Fitting a nanobody to a helix and strand of acylphosphatase

How can a binder cover a surface that mixes greasy side chains with charged ones? Hydrophobic groups favor burial, while charges give up their water reluctantly unless they find a partner. That was the problem on a bacterial acylphosphatase, at a site running from a helix through a loop to a strand. Both the structures and the effects on binding came from computation, and none was measured.

The target sequence: MEAVHLLVSGTVQGVGYRAACRRAAESAGATGWVRNLDDGRVEAVVAGSREAVEAMVVWCHEGPRAAVVDRVEAAPLDAPPPGLADRFEVR

The starting nanobody: DVQLQESGGGLVQAGGSLRLSCAASGSIDDFNIVGWWRQAPGKEREFVARITNRGRIALADSVKGRFTISIDSAENTLALQMNRLKPEDTAVYYCFAYQGKLYWGQGTQVTVSS

Structure prediction before any mutation:
């Protein structure tokens, strides 16, 4: 099991990004969460198989149709954070 | 199923250049995202560059100003031009394509000697 912390920059709030991210995570079999930050970025933690985590990092570069993703900063985590729900959460 | 094949890797001295190419079995223009990841020995795969089907490019901070990603639609290939190479760029470089599912190439070795 792997985990990654993600910061997504661009036109990424108010475009359905978090809902689309949850759908992508469910399709990939990943857990974790996604939230909006006050500075306009989207923050996520993604946990799952190596393949699920890789697919989610790439998906974050796409986002939903209305998004314009300028940058994705991905940092590996040593372990999935404790307290993750069974399903991917929008926060 | 999508097949991706990289070429252009090799050994180069620091400060040199290499051009990687990736051929796809289907039309490369049909994927939502195409790009490059790399994996250095003993490290996890890391993002290098991608281009979207709307032509938007992103590069990792460590390669901005040195690497250029492009699509040659006539040749149906994705390219990565790597200039001013550093030993830190030593890795296996993987082409990827994404359209609902993530596909990887088999990788091509790039080695930068100091």

Numbering runs sequentially along each chain, without any antibody convention. Every change was made in the binder, on the best design so far, and judged against it.

The first design combined R54→M and R56→L in CDR2. Binder R54 had hydrogen-bonded to the backbone of target R65, and R56 had rested against target V68. The pair was predicted to be damaging. The methionine found no lasting contact and the leucine only grazed V68, so lost loop contacts may explain the result, though neither change was isolated.

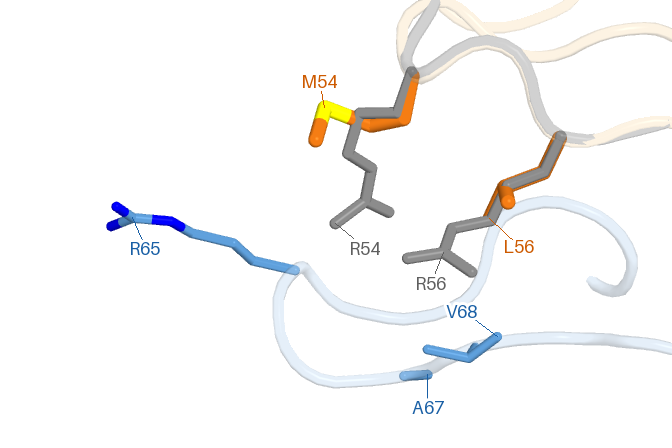
R54→M and R56→L near target R65, A67 and V68, with old side chains gray, new ones orange and target residues blue. These views use one predicted model apiece and draw its polar contacts as dashes; a bond that most other predictions lack is treated as absent in the text.

Next came N32→L in CDR1 with R54→K. The asparagine had touched and hydrogen-bonded to target E62, while the arginine bonded to the backbone of target R65. This design scored far below the start, and no reliable pose emerged. Leucine cannot hydrogen-bond to a carboxylate, but the blame could not be divided.

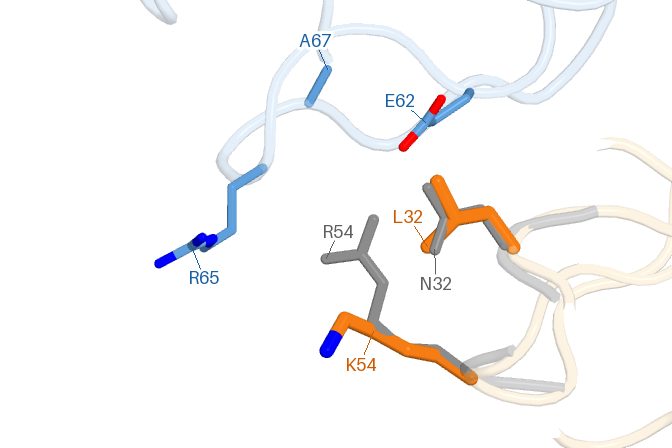
N32→L and R54→K near target E62, R65 and A67.

Another design paired I33→Q with R50→H. Binder I33 had lain against target V58, H61 and E62; binder R50 had touched H61 and hydrogen-bonded to it and to the backbone of target V69. Together the changes were predicted to be advantageous, and both were kept. The glutamine still covered V58 and E62, adding hydrogen bonds to the V58 backbone and to E62, while the histidine leaned on H61. An amide plausibly suited this partly polar stretch, though the credit belonged to the pair. Nearby, binder N32 and R54 lost their hydrogen bonds.

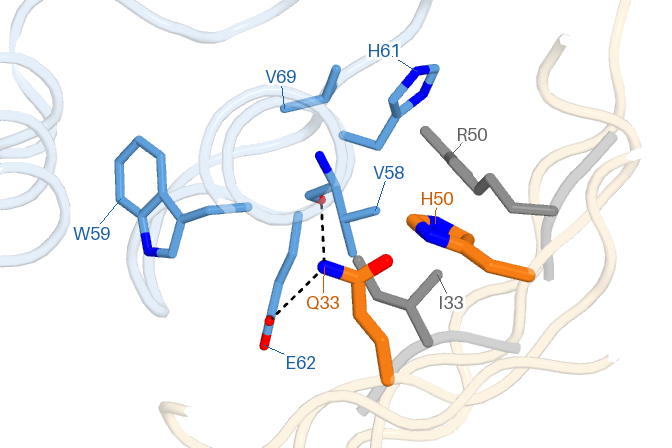
I33→Q and R50→H near target V58, W59, H61, E62 and V69.

Then came N32→D with R54→K. Binder N32 now only brushed target E62, and R54 lay against the likewise positive target R65. The design scored below the best so far. The lysine bonded to the R65 backbone, and the aspartate hardly reached E62. Placing an acid near another acid may have cost something, but the changes were not separated.

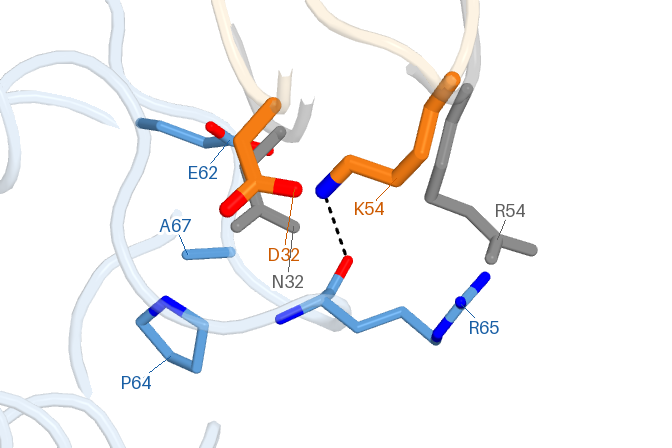
N32→D and R54→K near target E62, P64, R65 and A67.

In CDR3, L102→F replaced a leucine that sat against target E54, A55 and V58. The prediction was of a severely damaging change. No dependable pose was found, so one could only infer that the ring was too bulky for this spot on the helix.

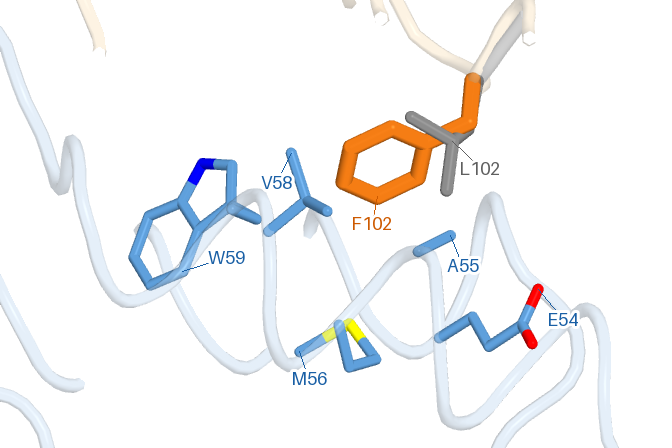
L102→F near target E54, A55, M56, V58 and W59, with the variant laid onto the earlier design's pose.

R54→Y changed the binder arginine lying against target R65. It scored above the best design so far and was carried forward. The tyrosine also lay against R65, although binder Q33 eased away from target E62. The ring probably offered the arginine a broad surface without the repulsion of a second positive charge.

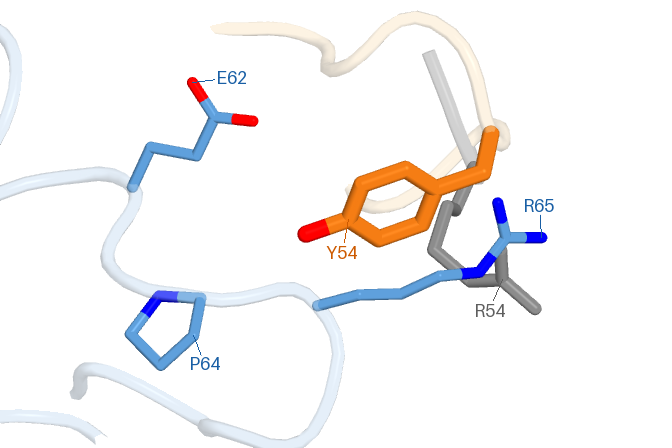
R54→Y near target E62, P64 and R65.

The next design joined A58→V in CDR2 with Y98→F in CDR3. Binder A58 had no persistent contact, and Y98 covered target A55, V58 and W59. The combination was predicted to be strongly damaging. Yet the phenylalanine kept the same neighbors, and the valine just skimmed target V69. The contacts did not explain so large a loss.

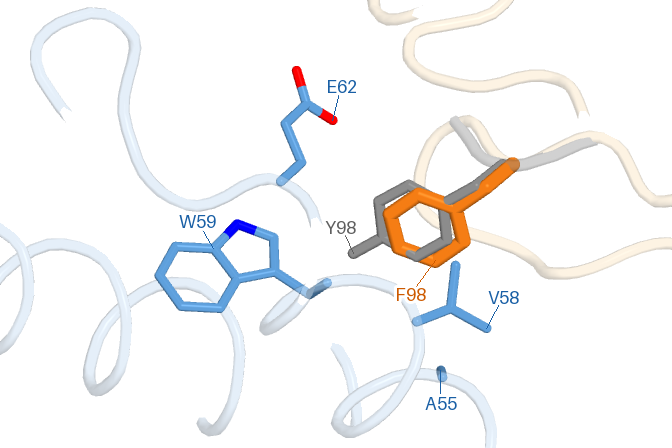
Y98→F near target A55, V58, W59 and E62.

A58→S altered only that alanine, which stood clear of the target. It was predicted to be tolerated, scoring about level, and the alanine stayed. The serine scarcely met target V69 and was probably too short to matter.

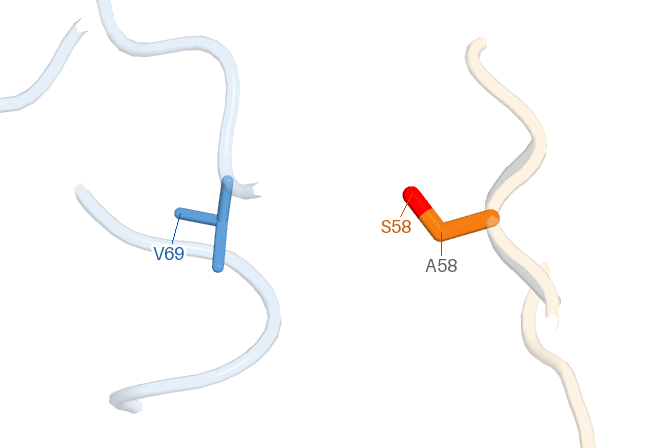
A58→S near target V69.

A58→L put a longer side chain at the same unengaged position. This was predicted to be advantageous and became the best design so far. The leucine reached target H61, V69 and D70, apparently filling a space between helix and strand that the smaller residues had left open.

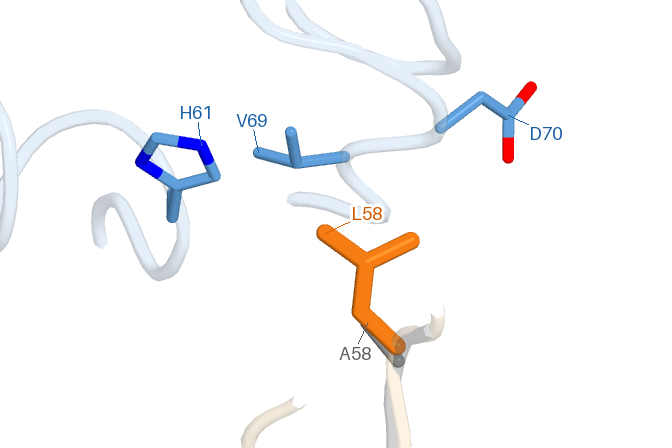
A58→L near target H61, V69 and D70.

Y54→D exchanged the ring against target R65 for an acid. The design scored below its parent. The aspartate did form a salt bridge with R65, and binder R56 formed one with target E62, but R56 lost a hydrogen bond to the R65 backbone. Exposed salt bridges often gain little over hydration, and these may not have repaid the loss of the ring and that bond.

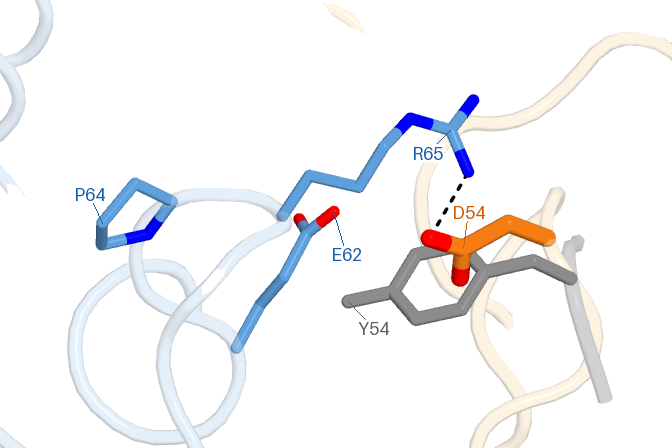
Y54→D near target E62, P64 and R65.

L102→V shortened the leucine then touching target E54 and V58. The change was predicted to be tolerated, with no clear gain, so leucine remained. The valine kept both contacts and added target A55, suggesting that a smaller aliphatic group could do the same job.

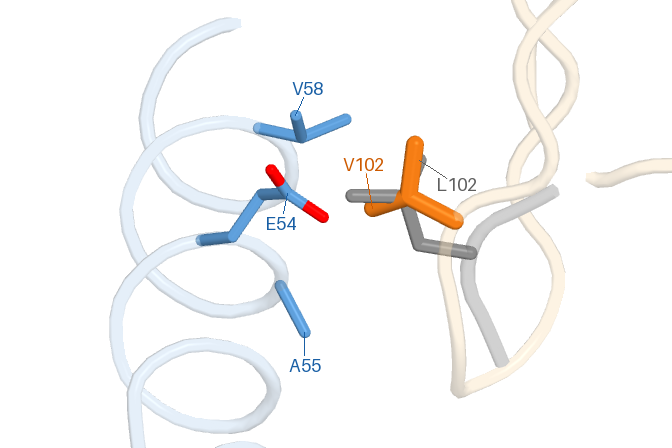
L102→V near target E54, A55 and V58.

Q33→R replaced the glutamine that covered target V58 and hydrogen-bonded to its backbone and to target E62. This design scored far below the best so far and yielded no trustworthy pose. Despite the nearby acid, arginine may have been too long, or too costly to bury against the helix.

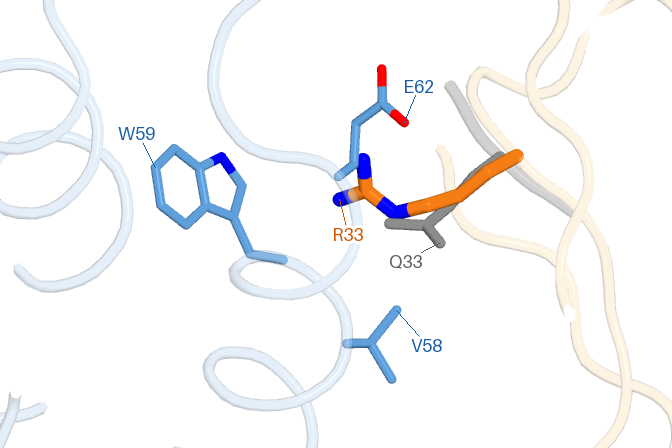
Q33→R near target V58, W59 and E62.

T52→I and L58→W were made together. Binder T52 had touched target E62, and L58 had met target H61, V69 and D70. The pair was predicted to be heavily damaging. The isoleucine added a contact with H61 and the tryptophan one with target R71, but binder W37 left H61, H50 left E62, and Y54 left target R65. The added bulk, from either change or both, seemed to have shifted the binder.

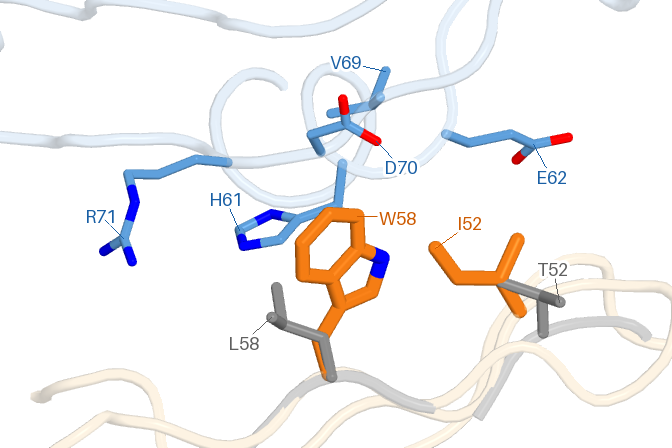
T52→I and L58→W near target H61, E62, V69, D70 and R71, with the old binder laid onto the new pose.

L102→Q put an amide in place of the leucine against target E54 and V58. It scored far below the best design so far, and no convincing pose was obtained. Since valine had been tolerated, a likely cause was polarity where the target's V58 needed hydrophobic cover.

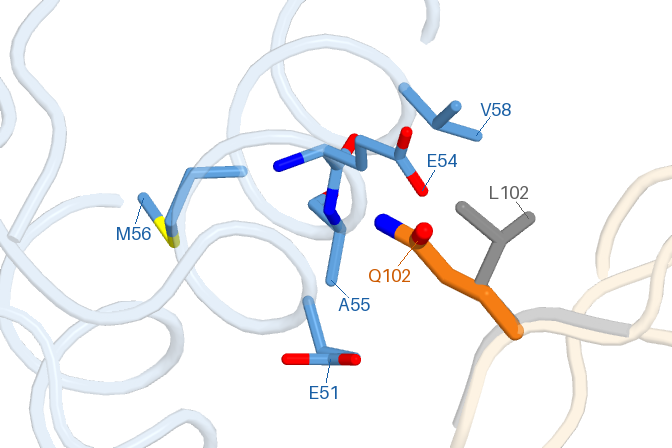
L102→Q near target E51, E54, A55, M56 and V58, with the variant laid onto the earlier design's pose.

L58→I swapped the leucine on target H61, V69 and D70 for its isomer. The swap was predicted to be damaging. The isoleucine only grazed target H61 and E62, binder D61 lost its salt bridge to target R71, and the hydrogen bonds around E62 changed partners. Branching closer to the backbone probably kept the side chain from reaching the strand.

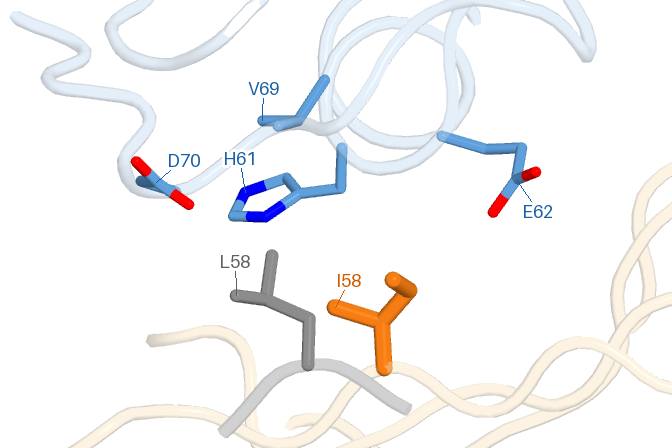
L58→I near target H61, E62, V69 and D70.

N32→Y enlarged a residue in only marginal contact with target E62. It scored about level with the best design so far and was not adopted. The tyrosine lay on E62 and hydrogen-bonded to the backbone of target G63. Binder H50 and Y54 gained bonds to E62 while Q33 lost its own, so gains and losses may have cancelled.

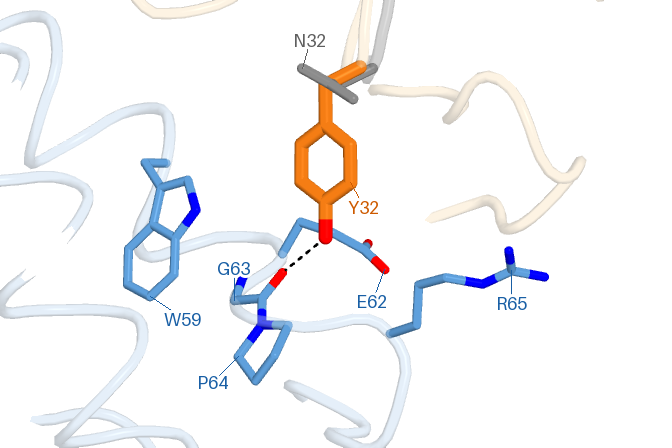
N32→Y near target W59, E62, G63, P64 and R65.

T52→H replaced the threonine resting on target E62. The change was predicted to be very damaging. The histidine hydrogen-bonded to E62, but binder L58 lost touch with target H61. As in the design containing isoleucine here, a larger residue may have disturbed its neighbors.

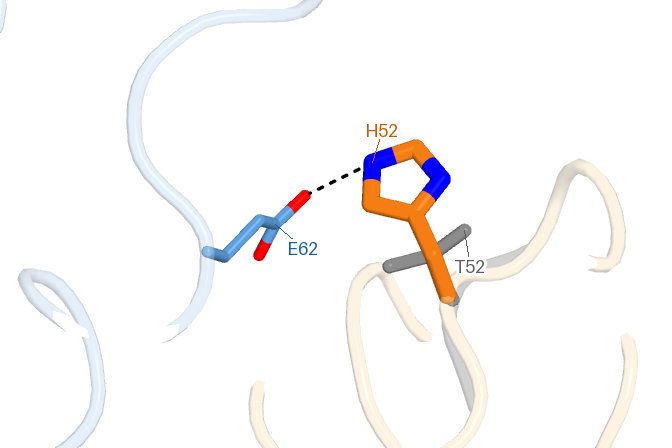
T52→H near target E62.

The best design overall carried I33→Q, R50→H, R54→Y and A58→L. It scored far above the start, and its interface was predicted with confidence.

Its sequence: DVQLQESGGGLVQAGGSLRLSCAASGSIDDFNQVGWWRQAPGKEREFVAHITNYGRILLADSVKGRFTISIDSAENTLALQMNRLKPEDTAVYYCFAYQGKLYWGQGTQVTVSS

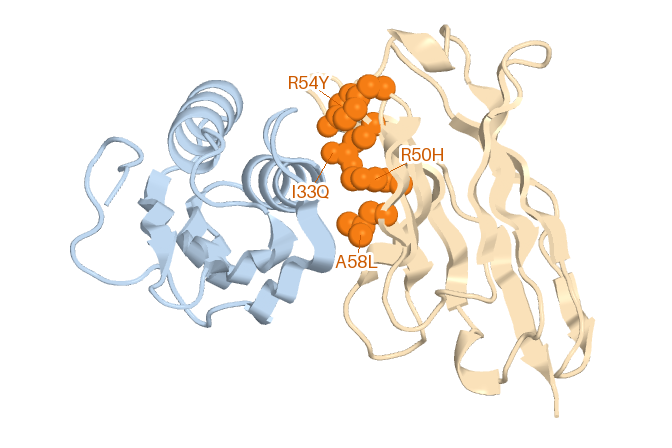
The final complex, with the target pale blue, the binder pale orange and side chains that differ from the start as orange spheres.

So what did this target want? The predictions favored hydrophobic cover for the helix around target V58, supplied by binder W37, F96, Y98 and a modest aliphatic residue at 102, either leucine or valine. Around target H61 and E62, they favored glutamine at 33 together with histidine at 50, with threonine retained at 52. Leucine at binder 58 spanned helix and strand, and tyrosine at 54 suited target R65. At the edges, binder R56 bonded to the loop backbone, D61 paired with target R71, and W104 bonded to target E54.

The predictions disfavored phenylalanine or glutamine at binder 102, arginine at 33, histidine at 52, aspartate at 54 and isoleucine at 58. Above all, they favored side chains that fitted without displacing their neighbors, since an extra hydrogen bond or salt bridge did not by itself improve predicted binding.